# Engineering a nanobody against a Paenibacillus phosphatase domain

The target was a phosphotyrosine protein phosphatase I domain-containing protein from Paenibacillus.

Target sequence: MKQPKRIFFWCTHNRCRSQLAASYTSFYADRRVQVDSGGIDPRPVHTLTVQVLQEEHVPCHEESGKLLNMISFVDSDVIIILCDETREACPVIPFGLDYRVWPITDPLAANNPTILAVRQTRDEIKMYVRELLNEYGLLRTF

Starting nanobody, numbered sequentially along the chain: QVQLQESGGGLVQAGGSLRLSCAASGSTSGIDGMGWYRQAPGKQREFVAISWGILIVYAGSVKGRFTISRDNAKNTVYLQMNSLEPEDTAVYYCNVIKNNVRYWGQGTQVTVSA

A model of the two together, with the target as the first chain:
């Protein structure tokens, strides 16, 4: 199986789901893997996002959510869309890109998001990240 | 600078349709994304739809009812709004992304009466 050089994580606001995914990928992956993330309506990284990363001593990959870089996005070997079609509209990805959808609900969509909800989302994303990296043989050995 | 001209807003009864247009002119090279946001009175501006490179994304509240399209030769983005509801009442803003920088139109009023 060909190993990706660049992995891109997308969520609408780039403040929680894609930040968690990018952070754990950077933490677990072979150093040769480049990790990027972005969204279409960026927001600051949520304090709960930072808190659940700190619980496991994982550095946050970015200081703030950002507008996706389209060149980085289309040039990525693997594109991960963190989006729950049952609760939100997910992007339409044209033919020819190698992408996957991880059906993960936005834990910040509620009026009063809780650390428990964000922690549960973190744990779900962590499992997806480890599975992805294991599939490609990219889990870093310490 | 990019100049954005919106049109097509107005008053419509619930269940009706409107088509918004936004034409970009001036310094248009490097436009990658064109889309729409809206702001209802007393609320924060919210994302509606975007056509950006290979991506088309809709807000969940409008998926299935609204359709975004572009004419790249005219640097124009359209929003076909069907099955309009009173909750769609807002000022609709054109949004253009050029060289990863966001530009905004002046807005066009859409009012949906019960």
């Amino acid at each position: 199986m060909k190993q990706p050089k660049r992995i891109f994580f997308w969520c609408t606001h780039n403040r929680c789901r894609s930040q968690l995914a990018a952070s754990y990928t950077s933490f677990y992956a072979d150093r040769r893997v480049q990790v990027d993330s972005g969204g279409i309506d960026p927001r600051p990284v949520h304090t709960l996002t930072v808190q659940v990363l700190q619980e496991e001593h994982v550095p946050c990959h970015e200081e703030s959510g950002k507008l996706l870089n389209m060149i980085s996005f289309v040039d990525s070997d693997v594109i991960i869309i963190l989006c729950d079609e049952t609760r939100e509209a997910c992007p339409v990805i044209p033919f020819g890109l190698d992408y996957r959808v991880w059906p993960i609900t936005d834990p910040l969509a509620a009026n009063n998001p809780t650390i428990l909800a964000v922690r549960q989302t973190r744990d779900e994303i962590k499992m997806y990240v480890r599975e992805l990296l294991n599939e490609y043989g990219l889990l870093r050995t310490f | 600078q990019v100049q954005l001209q919106e049109s097509g807003g107005g008053l419509v009864q619930a269940g009706g349709s409107l088509r918004l247009s936004c034409a970009a002119s001036g310094s248009t090279s490097g436009i990658d994304g064109m889309g729409w946001y809206r702001q209802a009175p007393g609320k924060q501006r919210e994302f509606v739809a975007i056509s950006w490179g290979i991506l088309i994304v809709y807000a969940g509240s409008v998926k299935g009812r609204f359709t975004i399209s572009r004419d790249n030769a005219k640097n124009t983005v359209y929003l076909q709004m069907n099955s309009l509801e009173p909750e769609d009442t807002a000022v609709y803003y054109c949004n253009v992304i050029k060289n990863n920088v966001r530009y905004w139109g002046q807005g066009t009023q859409v009012t949906v009466s019960a």

All structures and effects on binding described here were predicted by computer rather than measured.

## The CDR3 edge and neighboring CDR2

The first variant combined I97L and R102L in the binder's CDR3. Ile97 had rested against target Leu67, and Arg102 had donated a hydrogen bond to the backbone of target Ile40. The pair ranked far worse than the starting design, which remained the running best. No reliable complex was predicted, so the contacts could not explain the loss.

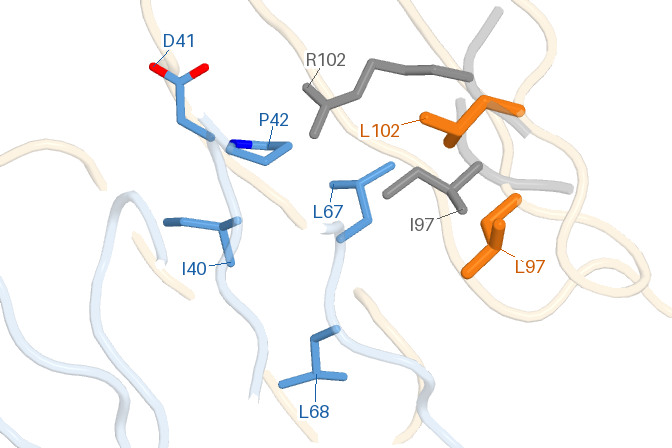
I97L and R102L near target Ile40, Asp41, Pro42 and Leu67, with old side chains in gray, new ones in orange and target residues in blue. Each close-up shows one of several predicted models, with close polar atoms joined by dashes; only those that persist from model to model count as bonds in the text.

Next came W52Y, N100L and R102M. In CDR2, Trp52 had covered target Ile40, Leu67, Leu68 and Met70. Asn100 had only grazed target Leu67, Leu68 and Asn69, while Arg102 had bonded to target Ile40. The calculation favored this variant, and it became the running best. Tyr52 gave up contact with target Ile40 but formed a hydrogen bond to the backbone of target Leu68. Leu100 settled against target Leu67, and Met102 against target Pro42. The new bond and the added nonpolar contact may both have contributed, but this variant did not separate them.

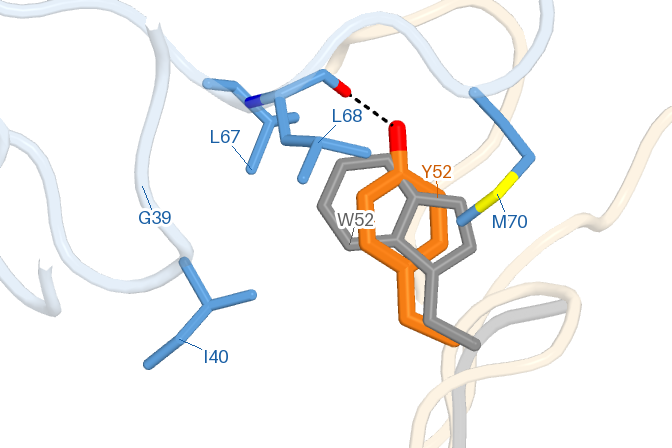
W52Y beside target Ile40, Leu67, Leu68 and Met70.

L100W enlarged the binder side chain that now lay on target Leu67. It was computed to be strongly unfavorable, and leucine was kept. Trp100 touched target Leu67 and Asn69, so lost contact was not the explanation. The bulky, rigid indole may have fitted this loop poorly.

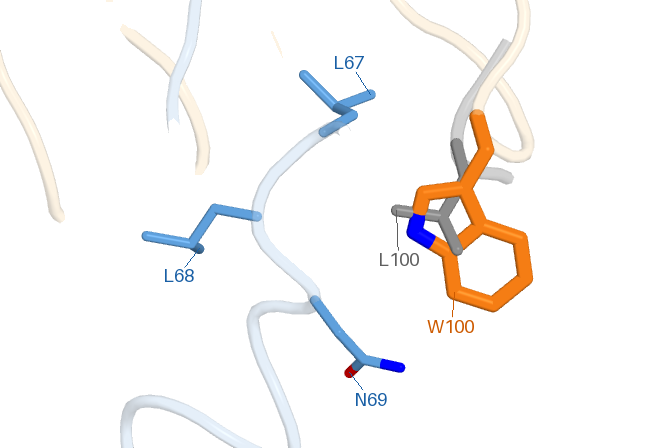
L100W beside target Leu67, Leu68 and Asn69.

## The CDR2 backbone and flanking side chains

The mutation I56T altered a binder residue whose main chain was hydrogen-bonded to that of target Val92. The variant ranked about level with the running best and was not adopted. Thr56 made the same bond, which requires no side-chain atoms, and this probably explained the tolerance.

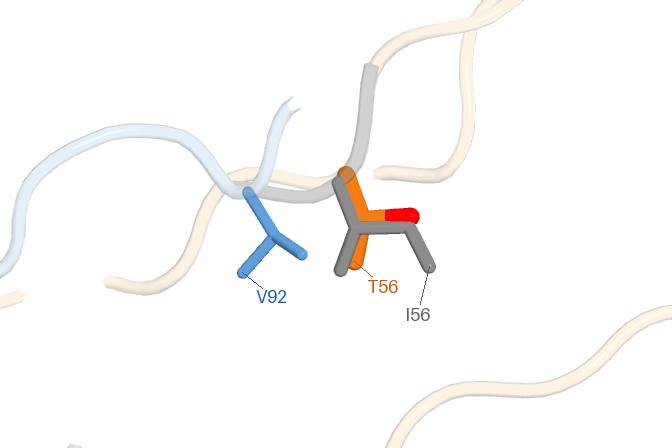
I56T beside target Val92.

Y52R was then paired with I56F. Tyr52 had contacted target Leu67, Leu68 and Met70 and bonded to the Leu68 backbone, while Ile56 had supplied the link to target Val92. The combination was strongly disfavored by the calculation and was dropped. Both hydrogen bonds survived, but Arg52 lay against target Ile40 and Met70 instead of the two leucines, and binder Ile54 lost target Phe73 and Val74. A flexible, charged chain may have been a poor substitute for a ring on this nonpolar surface, although Phe56 could also have been responsible.

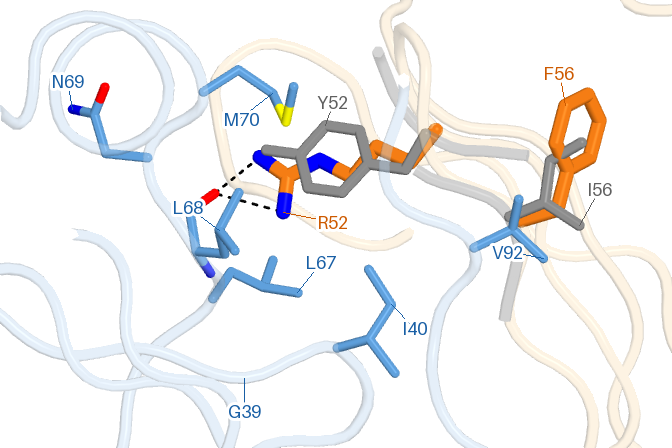
Y52R and I56F with target Ile40, Leu67, Leu68, Met70 and Val92.

L55I shifted the branch point of a binder side chain that touched target Met70 and Phe73. This mutation was expected to help, and it joined the running best. Ile55 retained only target Phe73, while binder Leu100 gained contact with target Asn69. The local contacts did not explain the gain, though the β-branched residue may have subtly changed how the binder was seated.

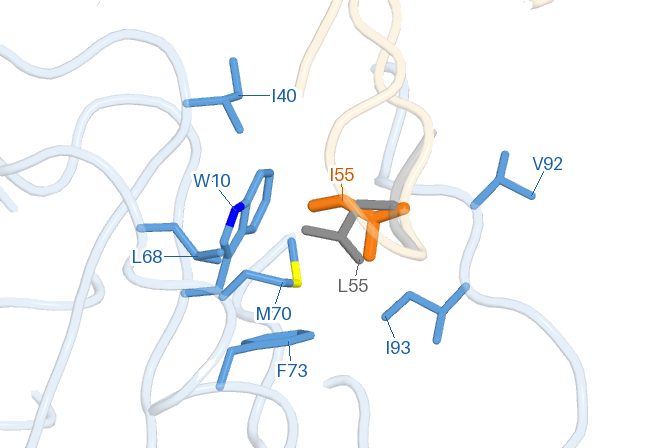
L55I among target Trp10, Met70, Phe73 and Val92.

The same exchange in CDR3, L100I, replaced the leucine resting on target Asn69. It ranked far worse, so Leu100 stayed. Ile100 merely brushed target Leu67, suggesting that branching nearer the backbone kept it from lying along the loop. Together with the tryptophan result, this pointed to a need for a particular shape as well as hydrophobicity.

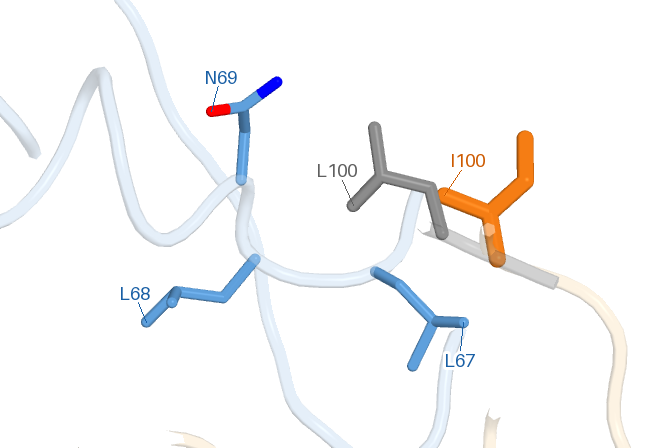
L100I beside target Leu67, Leu68 and Asn69.

## The CDR2 tip

One variant brought together Y52I, I54V and Y58L. Tyr52 had occupied the patch around target Leu68, Ile54 had met target Val74, Pro94 and Leu97, and Tyr58 had scarcely reached target Ala89. The set was computed to be highly unfavorable and was discarded. It gave no dependable binding geometry. Isoleucine lacks tyrosine's ring and hydroxyl, a plausible cause that was not tested alone.

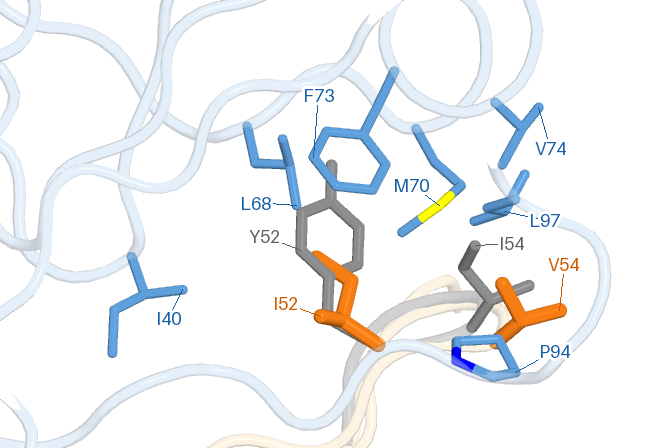
Y52I and I54V with target Leu68, Met70, Val74, Pro94 and Leu97.

Y52F, G53W and I54T changed the same tyrosine and isoleucine, along with the intervening glycine, which had lightly touched target Met70. These mutations were expected to hurt greatly, and none was retained. The binder could not be placed with confidence. Removal of the tyrosine hydroxyl, crowding at position 53 or polarity at position 54 could each have mattered.

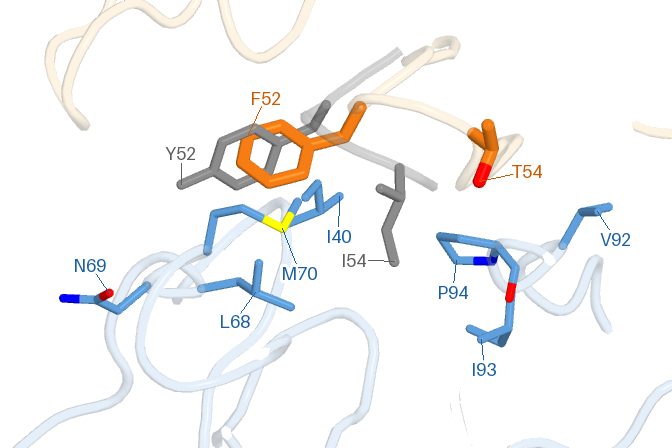
Y52F and I54T near target Ile40, Leu68, Met70 and Pro94.

On its own, I54V removed one carbon from the binder side chain facing target Val74, Pro94 and Leu97. The calculation was essentially indifferent, and Ile54 remained. Val54 still reached target Val74 and Pro94, so the Leu97 contact appeared dispensable. The earlier loss with Y52I, I54V and Y58L therefore probably involved the other mutations.

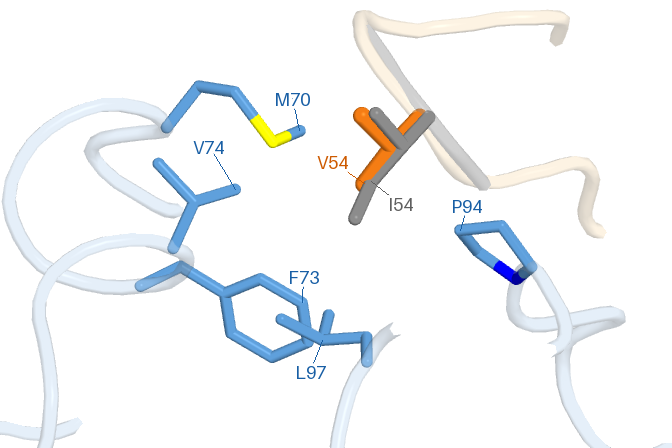
I54V facing target Val74, Pro94 and Leu97.

I54T, also alone, placed threonine opposite the same three target residues. It ranked far below the running best and was rejected. Thr54 held on to target Pro94 only. Threonine is close to valine in size and shape, so the likely cost was its hydroxyl, which is hard to bury among nonpolar side chains without a hydrogen-bonding partner.

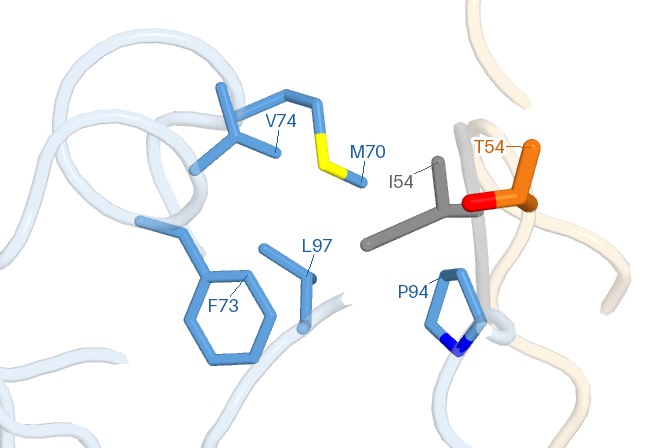
I54T facing target Val74, Pro94 and Leu97.

## CDR1 and the central CDR2 face

The next variant joined S29F in CDR1 with I56T. Ser29 had made no lasting contact with the target, and Ile56 had bonded through its backbone to target Val92. The pair was computed to be favorable, and both mutations entered the running best. Thr56 preserved the bond, and Phe29 likewise found no stable partner, so the contacts offered no explanation. The earlier neutrality of I56T hinted at a role for Phe29, but that test preceded L55I, and S29F was never tried alone.

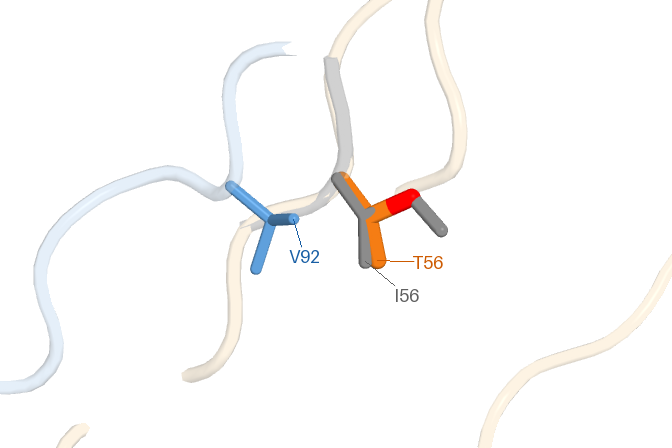
I56T next to target Val92.

Y52I, I54G and M102R followed. In the running best, Tyr52 touched target Ile40, Leu67, Leu68 and Met70, Ile54 lay on the patch around target Pro94, and Met102 now leaned on target Leu67. The calculation heavily disfavored the variant, which was set aside. No credible complex emerged. Stripping two CDR2 contact residues at once was a likely cause, although the returning arginine could not be excluded.

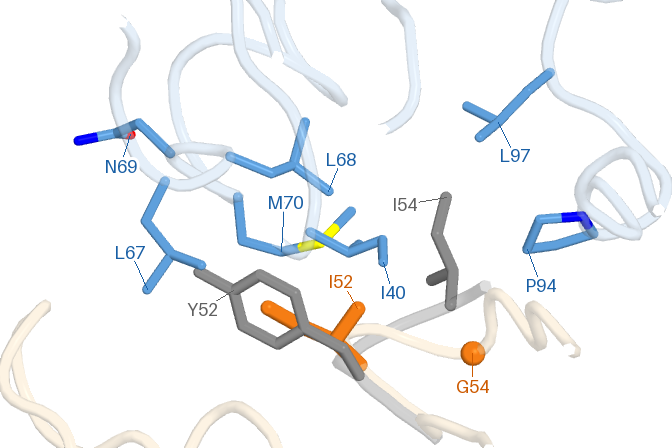
Y52I and I54G with target Ile40, Leu68, Met70, Pro94 and Leu97.

Another combination comprised I50N, Y52D and Y58A. Ile50 had shared target Ile40 with Tyr52, which also bonded to target Leu68, and Tyr58 had skimmed target Ala89. This variant ranked much worse and was not carried forward. Its placement on the target was uncertain. An amide and a carboxylate would probably be costly to bury around target Ile40, but their effects were not isolated.

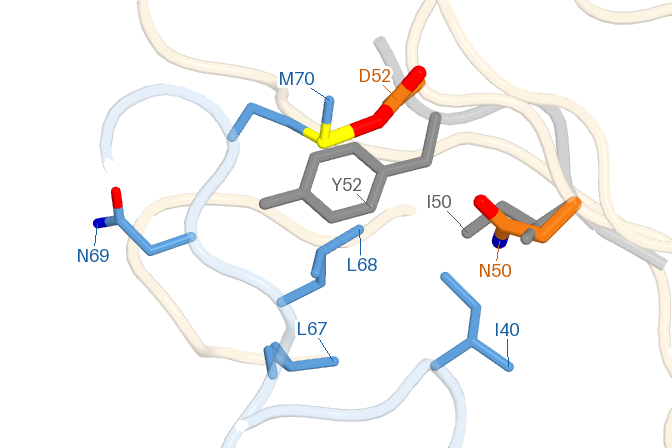
I50N and Y52D near target Ile40, Leu67, Leu68 and Met70.

Y52W restored the binder's original residue where tyrosine spanned target Ile40, Leu67, Leu68 and Met70. The reversion was expected to hurt substantially, and Tyr52 was kept. Trp52 touched the same residues but lacked the hydrogen bond to target Leu68. Elsewhere, binder Tyr37 switched its hydrogen bond from target Asp41 to the backbone of target Ile40, Leu100 lost target Leu67, and Ile55 gained target Met70. This single mutation supported a role for W52Y in the earlier improvement, probably because the smaller ring and its hydroxyl positioned the binder better.

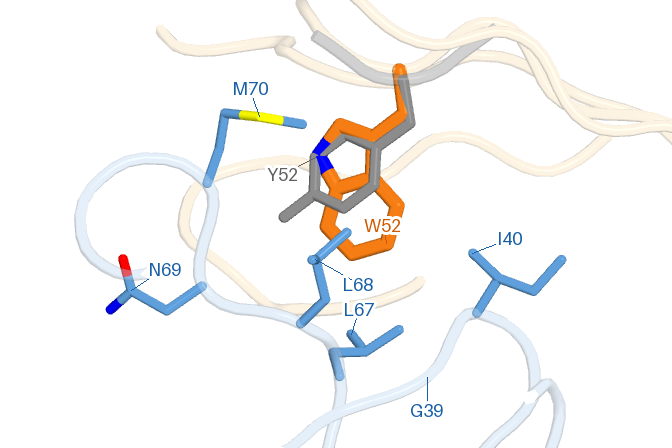
Y52W beside target Ile40, Leu67, Leu68 and Met70.

D32W, I54M and Y58I were introduced together. Asp32 had lacked a steady target partner, Ile54 had touched target Val74, Pro94 and Leu97, and Tyr58 had made glancing contact with target Ala89. The result was computed to be very unfavorable, leaving the running best unchanged. Trp32 reached target Met70 and Ile58 still grazed target Ala89, but Met54 kept only target Pro94. Binder Tyr52 and Leu100 both lost target Leu67, and Val57 lost target Trp10. The new side chains may have pushed the binder away from its established contacts.

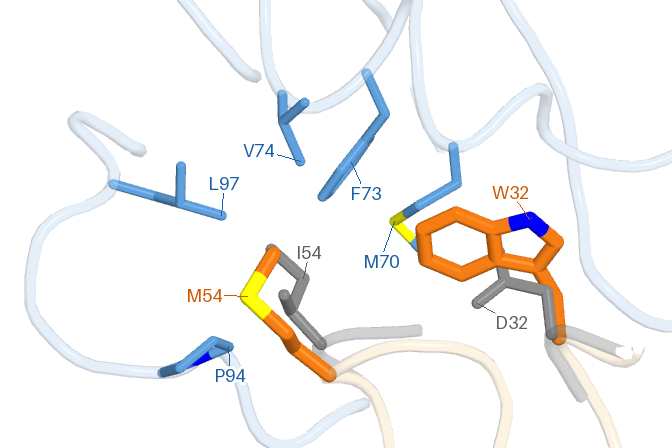
D32W and I54M with target Met70, Val74, Pro94 and Leu97.

## The whole interface

The best design overall carried S29F, W52Y, L55I, I56T, N100L and R102M. It ranked far better than the start, and its interface was predicted with confidence.

Final sequence: QVQLQESGGGLVQAGGSLRLSCAASGSTFGIDGMGWYRQAPGKQREFVAISYGIITVYAGSVKGRFTISRDNAKNTVYLQMNSLEPEDTAVYYCNVIKNLVMYWGQGTQVTVSA

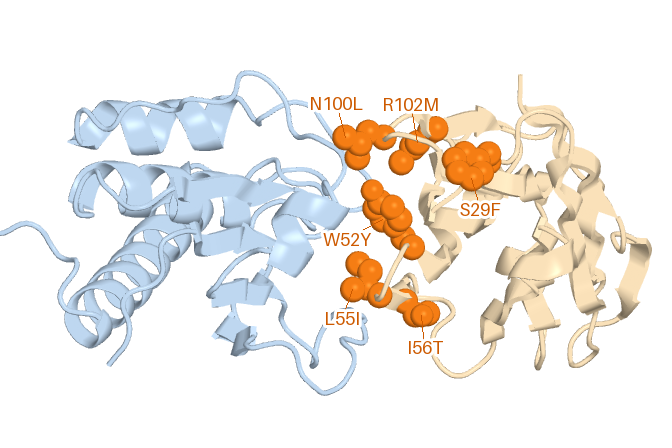
The final complex, with the target in pale blue, the binder in pale orange and side chains that differ from the start as orange spheres.

The predictions favored a largely nonpolar binding surface centered on CDR2. Binder position 52 preferred tyrosine, which both covered target Ile40, Leu67, Leu68 and Met70 and bonded to the Leu68 backbone. Position 54 preferred isoleucine or valine against target Val74 and Pro94, and position 55 isoleucine against target Phe73. Position 56 bonded to target Val92 through its backbone and accepted isoleucine or threonine. In CDR3, leucine was the favored shape at position 100, beside target Leu67 and Asn69.

Supporting contacts, not tested individually, joined binder Tyr37 to target Asp41, Phe47 and Ile50 to target Ile40, Val57 to target Trp10 and Pro91, Lys63 to target Ala89, and Ile97 and Met102 to target Leu67. The calculations argued against tryptophan at binder position 52, polar threonine at 54, and tryptophan or isoleucine at 100, and they disfavored every combination that removed Tyr52.